A valine on an exposed strand lay where two loops of a nanobody met its target, the outer-membrane lipoprotein carrier protein from Xanthomonadaceae. Every structure and outcome described here came from computational prediction, and none was measured in an experiment.

Target sequence: MTLTKALTAATVAFVLMPMAAYASGREQLNQFTQGLKTVRGGFAQQVYDPKGRLKTSSSGRVSMSKPNLFRWEYVKPYQQLIIADGTFVWIHEPDLNQVTKRAQGAEEQNSPLTVLTDPKKLDAMFNVREGAKQNGIEWLELTPKNKGEANIESARLGFKDNQLYAVDLKDALGQTTKMVFAKWERNVSLPASNFKFVVPKGTDVVGE

Starting nanobody: EVQLVESGGGLVQAGGSLRLSCVASGITSDLDNMAWYRQPPGNERDWVATILADFTDYADSVKGRFTVSRDNAKNTLYLQMNSLEPEDTATYYCWDFDTDIWGQGTLVTVSS

Computed backbone of the complex, before any changes:
């Protein structure tokens, strides 16, 4: 009876590298939105069909003023202006000579971009979970609490340096919208006229 | 098919400068929505700088030292890196937002 002992002394060096001060997605959301009254920045947007084919690519400027004013100005490739004035959402498409008018409120309740105006409403509408860190981006993953009332299947909010860097949306029809943001200017003075829309003469207004 | 090819990396002493180039092919519009990332040895890839149409933005670690720019006539994105430190040692990648295509990278080594 031969006893063979192989004694392998494995020194397990448990290197707990300190998690360098990487703020979680939730911490960065809180830092970005804390004390936020106004913000403006640049954006780029891509919309993909459910098969993952690029439908549109656009870029422009965004401005927001709490509690519920926003301006989305699409500059490339075609001009489009979306203004929420506190009562209505106006959509102006100059190339079509058309203005669409809708009551404000319902659209905001269906958007993860509500994070910019009312982060507490985000938690009322969505289950919010920490996602992976990817390329230095800390992601929050959002699923609607009430799928029967949601136009959104899922969303992600990406943060870097305590700023909203990216938003990914998947709607209930499987269409995907990806946005990236740059050059956020927080709490700058914004003229009230930024959030008022004046219908051009001779332009048809559609909707309520 | 979109391809991105980075160049201009190399060995440089601390305090020095390099300019990286990213030549794009298969992109039919201006170089509007692109970024630079870097991967230090043994670490994950991390964001460095972004160009979005008329906007530029930078990670806090490189602000004031690095500048992103483009030359649409040459289909080239640039990263000018000044006041380099050993912590800037990494493989640098360009990335196109619209196509989600990455280049193969160029190595920058900053020695003490």
């Amino acid at each position: 009876m031969t006893l063979t002992k192989a004694l392998t002394a494995a020194t397990v060096a448990f290197v707990l590298m300190p998690m360098a001060a990487y703020a979680s997605g939730r911490e960065q959301l809180n830092q970005f939105t804390q004390g936020l009254k106004t913000v403006r920045g640049g954006f780029a947007q891509q919309v993909y069909d459910p098969k993952g084919r690029l439908k549109t690519s656009s870029s422009g400027r965004v401005s927001m003023s709490k509690p519920n004013l926003f301006r989305w100005e699409y500059v490339k490739p075609y001009q489009q202006l979306i203004i929420a004035d506190g009562t209505f959402v106006w959509i102006h498409e100059p190339d079509l000579n058309q203005v669409t008018k809708r009551a404000q409120g319902a659209e905001e309740q269906n958007s993860p971009l509500t994070v910019l105006t009312d982060p507490k409403k985000l938690d009322a509408m969505f289950n919010v979970r920490e996602g992976a860190k990817q390329n230095g981006i800390e992601w929050l993953e959002l699923t609607p609490k009430n799928k029967g009332e949601a136009n959104i299947e899922s969303a992600r909010l990406g943060f870097k340096d305590n700023q909203l860097y990216a938003v990914d949306l998947k709607d209930a029809l499987g269409q995907t919208t990806k946005m990236v943001f740059a050059k956020w200017e927080r709490n700058v003075s914004l003229p009230a006229s930024n959030f008022k829309f004046v219908v051009p003469k001779g332009t048809d207004v559609v909707g309520e | 098919e979109v391809q991105l090819v980075e160049s201009g990396g190399g060995l440089v002493q601390a305090g020095g400068s390099l300019r990286l180039s990213c030549v794009a092919s298969g992109i039919t519009s201006d170089l509007d929505n692109m970024a630079w990332y870097r991967q230090p040895p043994g670490n994950e890839r991390d964001w460095v700088a972004t160009i979005l149409a008329d906007f530029t933005d930078y990670a806090d670690s490189v602000k004031g030292r690095f500048t992103v720019s483009r030359d649409n006539a040459k289909n080239t994105l640039y990263l000018q890196m000044n006041s380099l430190e050993p912590e800037d040692t990494a493989t640098y990648y360009c990335w196109d937002f619209d196509t989600d295509i990455w280049g193969q990278g160029t190595l920058v080594t900053v020695s003490s």

Residues are numbered sequentially along each chain, with no antibody numbering scheme. The valine, target V180, was touched by binder L52 in CDR2 and binder F97 in CDR3. Nearby, binder F55 covered target G41 and G42, while the nanobody's framework reached target N135, K160, D161 and Y165. Each candidate was made from the best design so far, called the parent, and compared with it.

The first candidate carried F97I in CDR3 and was predicted to destabilize the complex severely. Binder F97 had rested against target A44, Q46, K178 and V180, whereas the isoleucine variant had no dependable pose from which to read contacts. Isoleucine is just as oily but branches next to the backbone, so hydrophobicity alone was apparently not enough here. The starting design remained the parent.

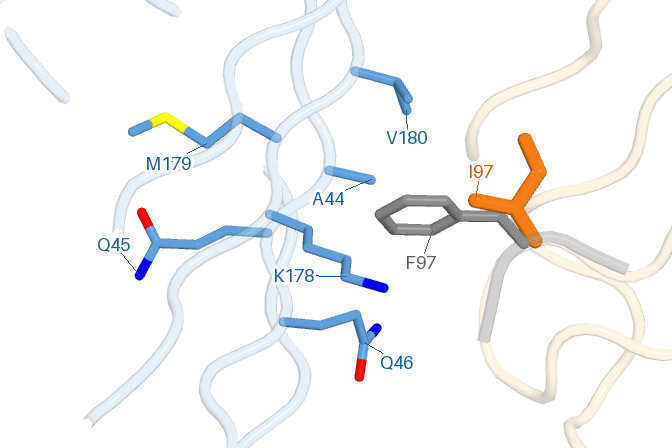
F97I overlaid on the parent's pose near target A44, Q46, K178 and V180, with the old side chain in gray, the new one in orange and target residues in blue. Throughout, dashed lines are the polar contacts of just the one model drawn; some don't hold up in repeat predictions, and the text doesn't count them.

N33L, in CDR1, was also predicted to be strongly destabilizing. Binder N33 had lain against target A44, which might seem a natural partner for leucine, yet the mutant could not be placed with confidence. Leucine is close to asparagine in size but cannot form side-chain hydrogen bonds, suggesting that the polar amide mattered. The mutation was dropped.

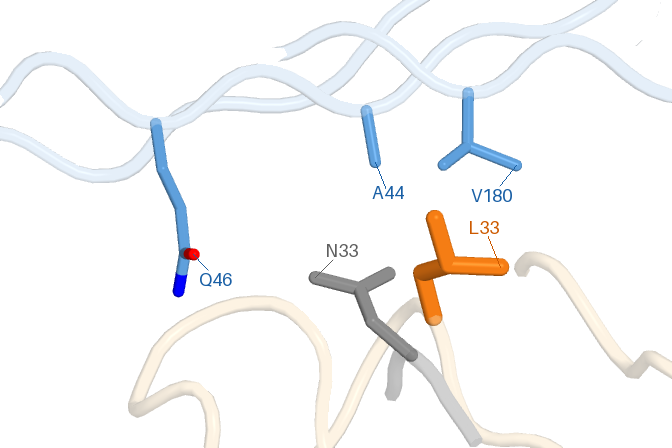
N33L beside target A44, Q46 and V180.

The next candidate combined D54N and F55M in CDR2, and the prediction was a much less stable complex. Binder D54 had only grazed target R61, while F55 had spread over target G41, G42, R61 and K183. No reliable pose emerged. Glycines leave backbone exposed, which a flat ring may cover better than flexible methionine, but the loss of charge at position 54 could also have contributed. Neither mutation was kept.

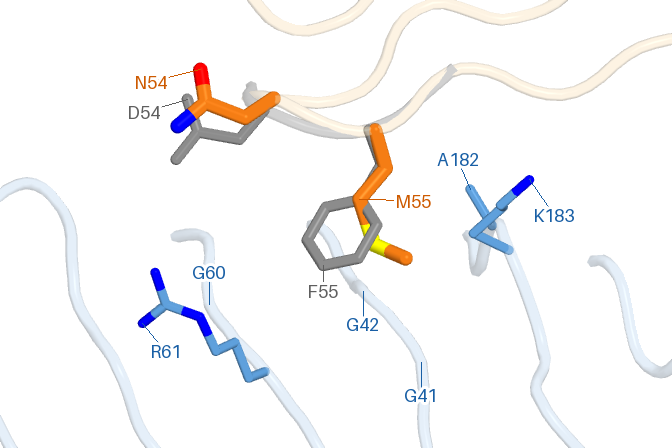
D54N and F55M overlaid on the parent's pose, with target G41, G42, R61 and K183.

Pairing D54S in CDR2 with D98S in CDR3 was predicted to destabilize the complex. Binder D98 had packed against target Q46 and formed a hydrogen bond with it, whereas D54 had been peripheral. Serine is shorter and uncharged, so it may have failed to replace that bond. With both aspartates changed and the binding geometry uncertain, the cause stayed open, and the parent was retained.

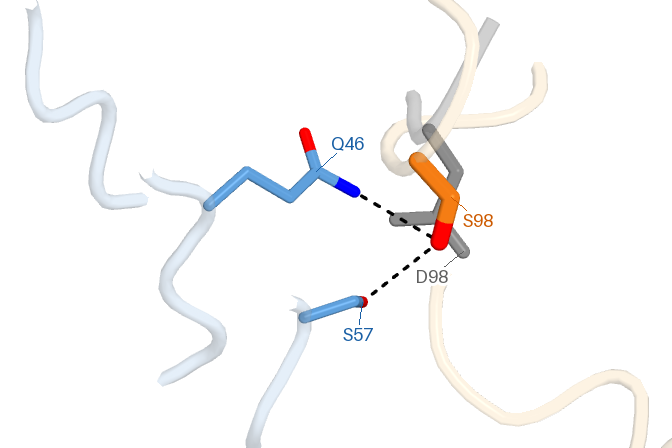
The D98S mutation near target Q46 and S57.

A large predicted destabilization followed from T50S in CDR2 together with F97Y. Binder T50 had made only glancing contact with target Y165, while F97 had sat against the patch around target V180. The variant gave no trustworthy pose. Tyrosine adds a hydroxyl that needs both room and a polar partner, which could have been costly, although T50S might have shared the blame. Both were discarded.

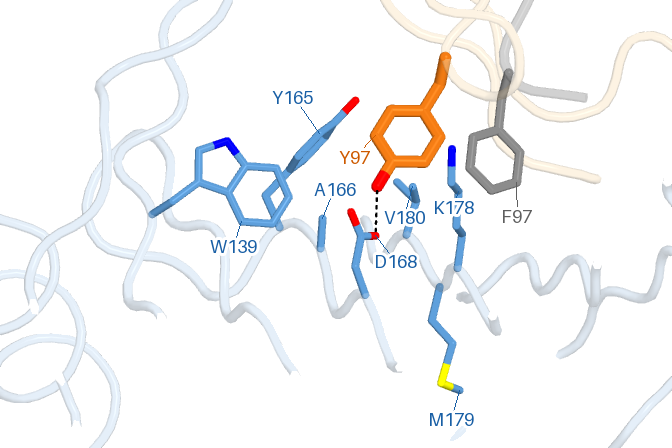
The F97Y mutation with target Y165, D168, K178 and V180.

F97S and D98E, neighbors in CDR3, were together predicted to destabilize the complex greatly. Serine removed the ring that had covered target A44 and V180, and glutamate lengthened the acid that had bonded to target Q46. Either could have disturbed the loop's fit, but the modelled arrangement was too uncertain to show how. The parent stayed as it was.

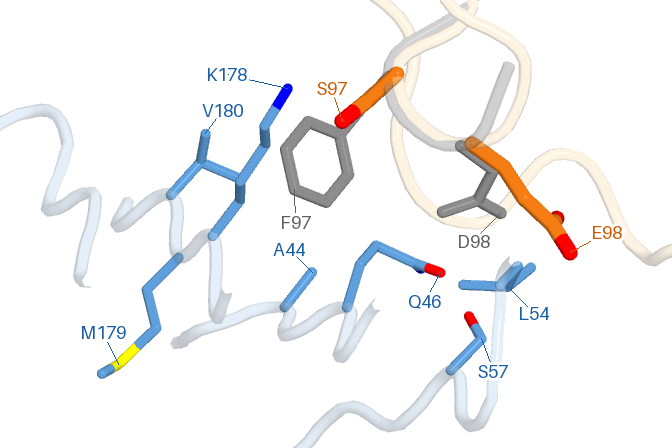
F97S and D98E overlaid on the parent's pose near target A44, Q46, S57 and V180.

With F97G alone, the complex was again predicted to be less stable. Glycine offered no side chain to replace binder F97 against target A44, Q46, K178 and V180, and it probably loosened the loop. No pose was firm enough to explain why the penalty was milder than with isoleucine. This candidate was set aside.

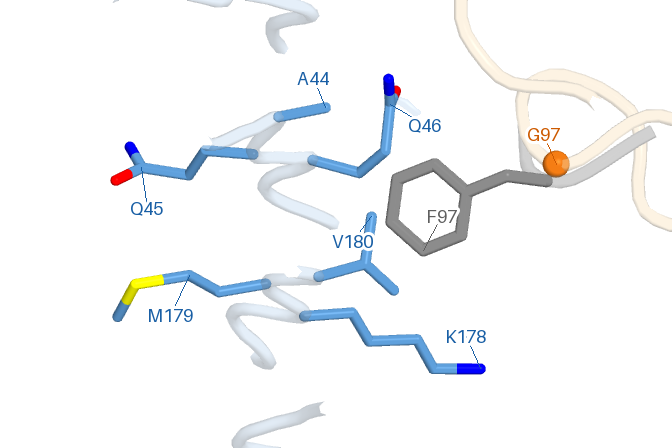
F97G overlaid on the parent's pose, facing target A44, Q46, K178 and V180.

N33Y was predicted to destabilize the complex as well. It put a large ring where binder N33 had met target A44, and the new contacts could not be established. Taken with N33L, this suggested a preference for a compact polar residue, which neither leucine nor tyrosine supplies. N33 was kept.

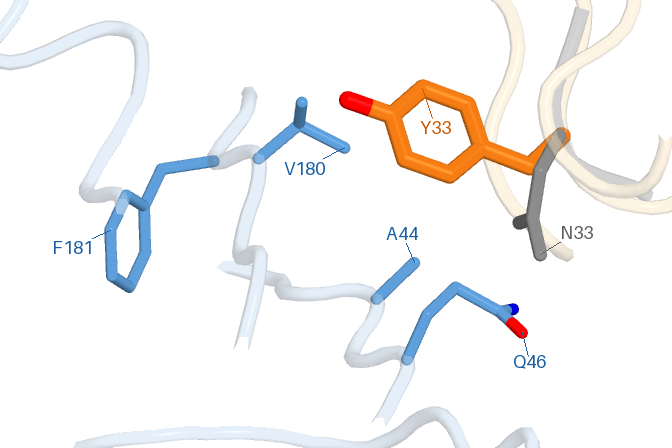
N33Y overlaid on the parent's pose beside target A44, Q46, V180 and F181.

For D54L with F97Q, the predicted loss of stability was large. The binder gave up an acid at the fringe of target R61 and presented a polar amide to target V180 in place of a hydrophobic ring. Burying an amide without hydrogen-bond partners is generally costly, but a paired change with no convincing pose could not establish that cause. The starting design was still the parent.

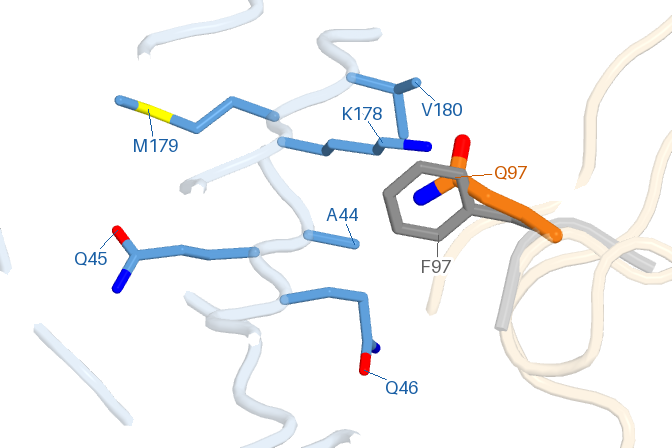
The F97Q mutation overlaid on the parent's pose near target A44, Q46, K178 and V180.

D32E in CDR1 and A53L in CDR2 came next, and together they were predicted to stabilize the complex greatly. Binder D32 had formed a salt bridge with target K76, and the longer E32 kept it while also packing against the lysine. Binder A53 had scarcely reached target S59, whereas L53 lay across target S59, G60, V75 and K76. Elsewhere, binder F97 lost touch with target K178.

Leucine plausibly filled a shallow space that alanine had left open, burying exposed backbone and the hydrophobic valine. Neither mutation was tried alone, so the credit belonged to the pair. This candidate became the new parent.

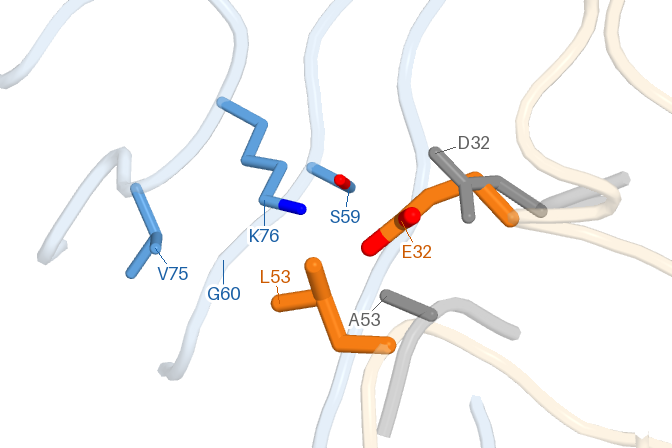
D32E and A53L with target S59, G60, V75 and K76.

On that parent, L52F in CDR2 was predicted to destabilize the complex sharply. Binder L52 had nestled against target F43, A44, V180, F181 and A182. Phenylalanine preserved these contacts except the one with F181. So small a difference hardly accounted for the size of the effect, though a rigid ring may have fitted poorly into a space that suited leucine. L52 was retained.

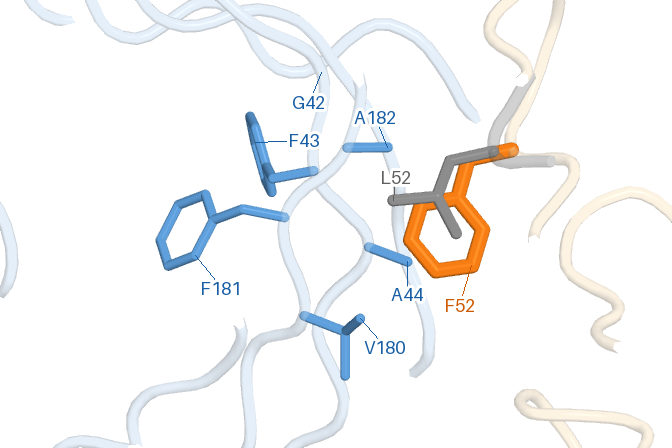
L52F among target F43, A44, V180, F181 and A182.

The following candidate, F97L, was predicted to stabilize the complex. In the parent, binder F97 had packed against target A44, Q45, Q46 and V180. L97 kept only the V180 packing, but its backbone formed a hydrogen bond with target Q46. Binder E44 also gained a hydrogen bond to the backbone of target N135, and binder D100 gained one to target Y48. In exchange, the salt bridge from binder E32 to target K76 disappeared, along with the packing of binder Y37 on target N135 and a backbone bond between binder R45 and target G136.

These scattered changes suggested that the smaller side chain let the nanobody settle differently while still covering the valine. Leucine branches farther from the backbone than isoleucine, which might explain their opposite outcomes, although they were tried on different parents. F97L was carried forward into the new parent.

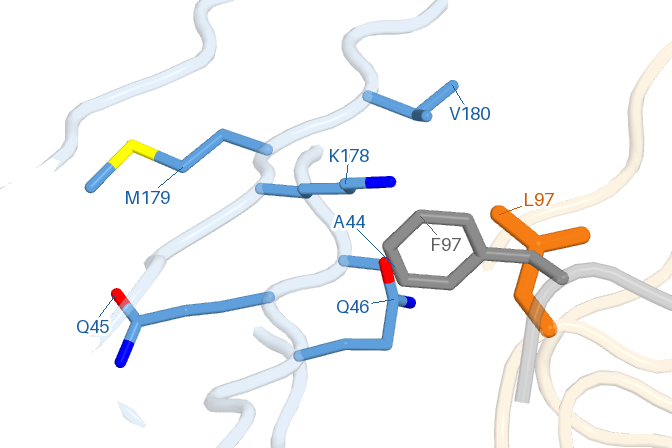
F97L beside target A44, Q45, Q46 and V180.

Introducing T99Y and D100W into CDR3 produced a large predicted destabilization. Binder T99 had brushed target L54, and Y99 merely brushed target K76 instead. W100 packed against target L54 and T56 but gave up the hydrogen bond from D100 to target Y48. Binder E44, L52 and L53 also lost their respective contacts with target N135, F181 and V75. The two bulky rings may have shifted the nanobody off its seat, and neither was kept.

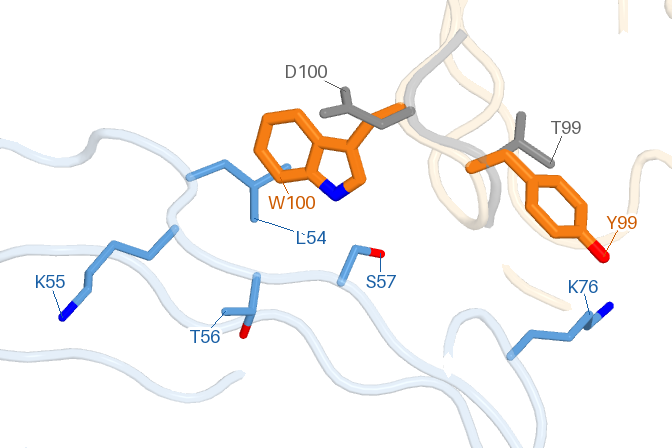
T99Y and D100W with target L54, T56 and K76, the old binder overlaid on the new pose.

L97Y was predicted to make the complex less stable. Binder Y97 kept leucine's V180 packing and its backbone bond to target Q46, added packing on target A44, Q45 and Q46, and formed hydrogen bonds to the backbone of target K178 and M179. Binder L52 gained contact with target V180 too. These richer contacts did not explain the outcome, though crowding or the cost of stripping water from the hydroxyl might have outweighed them. The parent kept L97.

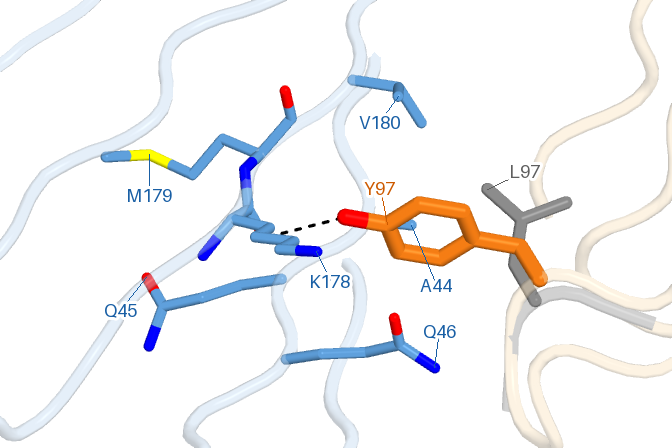
L97Y with target A44, Q45, Q46, K178, M179 and V180.

With F55L in CDR2, the prediction was again a destabilized complex. Binder F55 had covered target G41, G42, R61 and K183, but L55 reached only K183, and binder L52 slipped away from target F181. Binder D54 gained a salt bridge with target R61, while binder T50 and W95 gained packing on target A182 and V180, respectively. These gains apparently could not replace a flat ring lying over the glycines, a reading consistent with the earlier candidate containing F55M. The mutation was rejected.

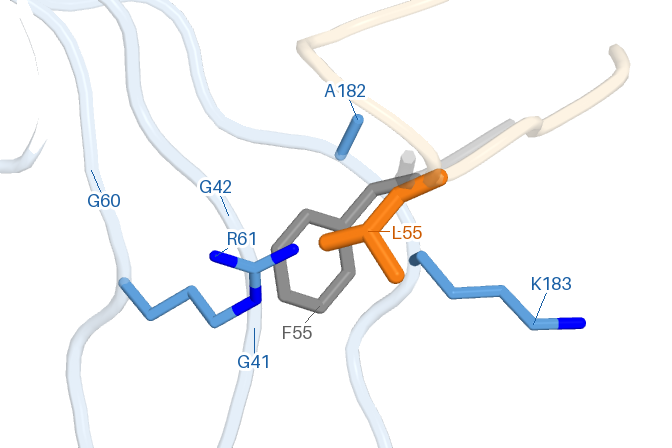
F55L near target G41, G42, R61 and K183.

The best design overall carried D32E, A53L and F97L. It was predicted to form a far more stable complex than the starting nanobody, and its interface was modelled with confidence.

Final nanobody: EVQLVESGGGLVQAGGSLRLSCVASGITSDLENMAWYRQPPGNERDWVATILLDFTDYADSVKGRFTVSRDNAKNTLYLQMNSLEPEDTATYYCWDLDTDIWGQGTLVTVSS

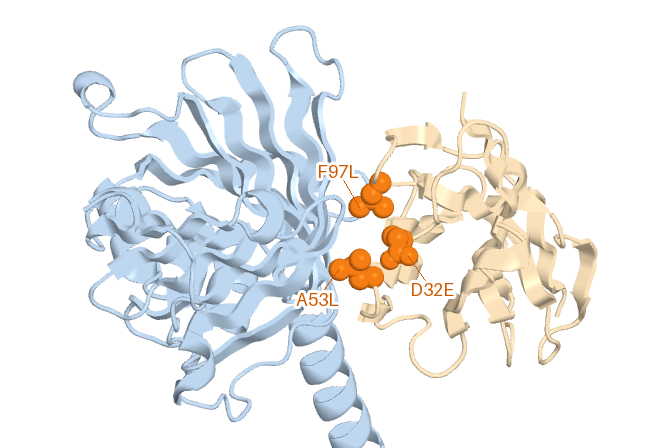
The whole final complex, with the target in pale blue, the binder in pale orange and the side chains that differ from the start as orange spheres.

Against this target, the predictions favored well-fitted hydrophobic side chains. They preferred leucine to phenylalanine at binder position 52, against target F43, A44, F181 and A182, and at position 97, against target V180. Position 55 instead favored an aromatic ring over target G41 and G42. Leucine at 53 covered target S59, G60 and V75, though its predicted benefit was seen only alongside E32, whose salt bridge did not persist.

Around this core, the predictions favored keeping a compact polar residue at binder position 33, which ended up hydrogen-bonded to target S59. The favored design also paired binder D100 with target Y48 and binder D57 with the backbone of target K183. Its framework, whose contacts here were never mutated, linked binder Y37 and W47 to target Y165, binder D46 to target K160 and binder E44 to target N135. The changes to avoid, by these predictions, were isoleucine, glycine or tyrosine at 97, leucine or tyrosine at 33, a ring at 52, loss of the ring at 55, and paired bulky aromatics at 99 and 100.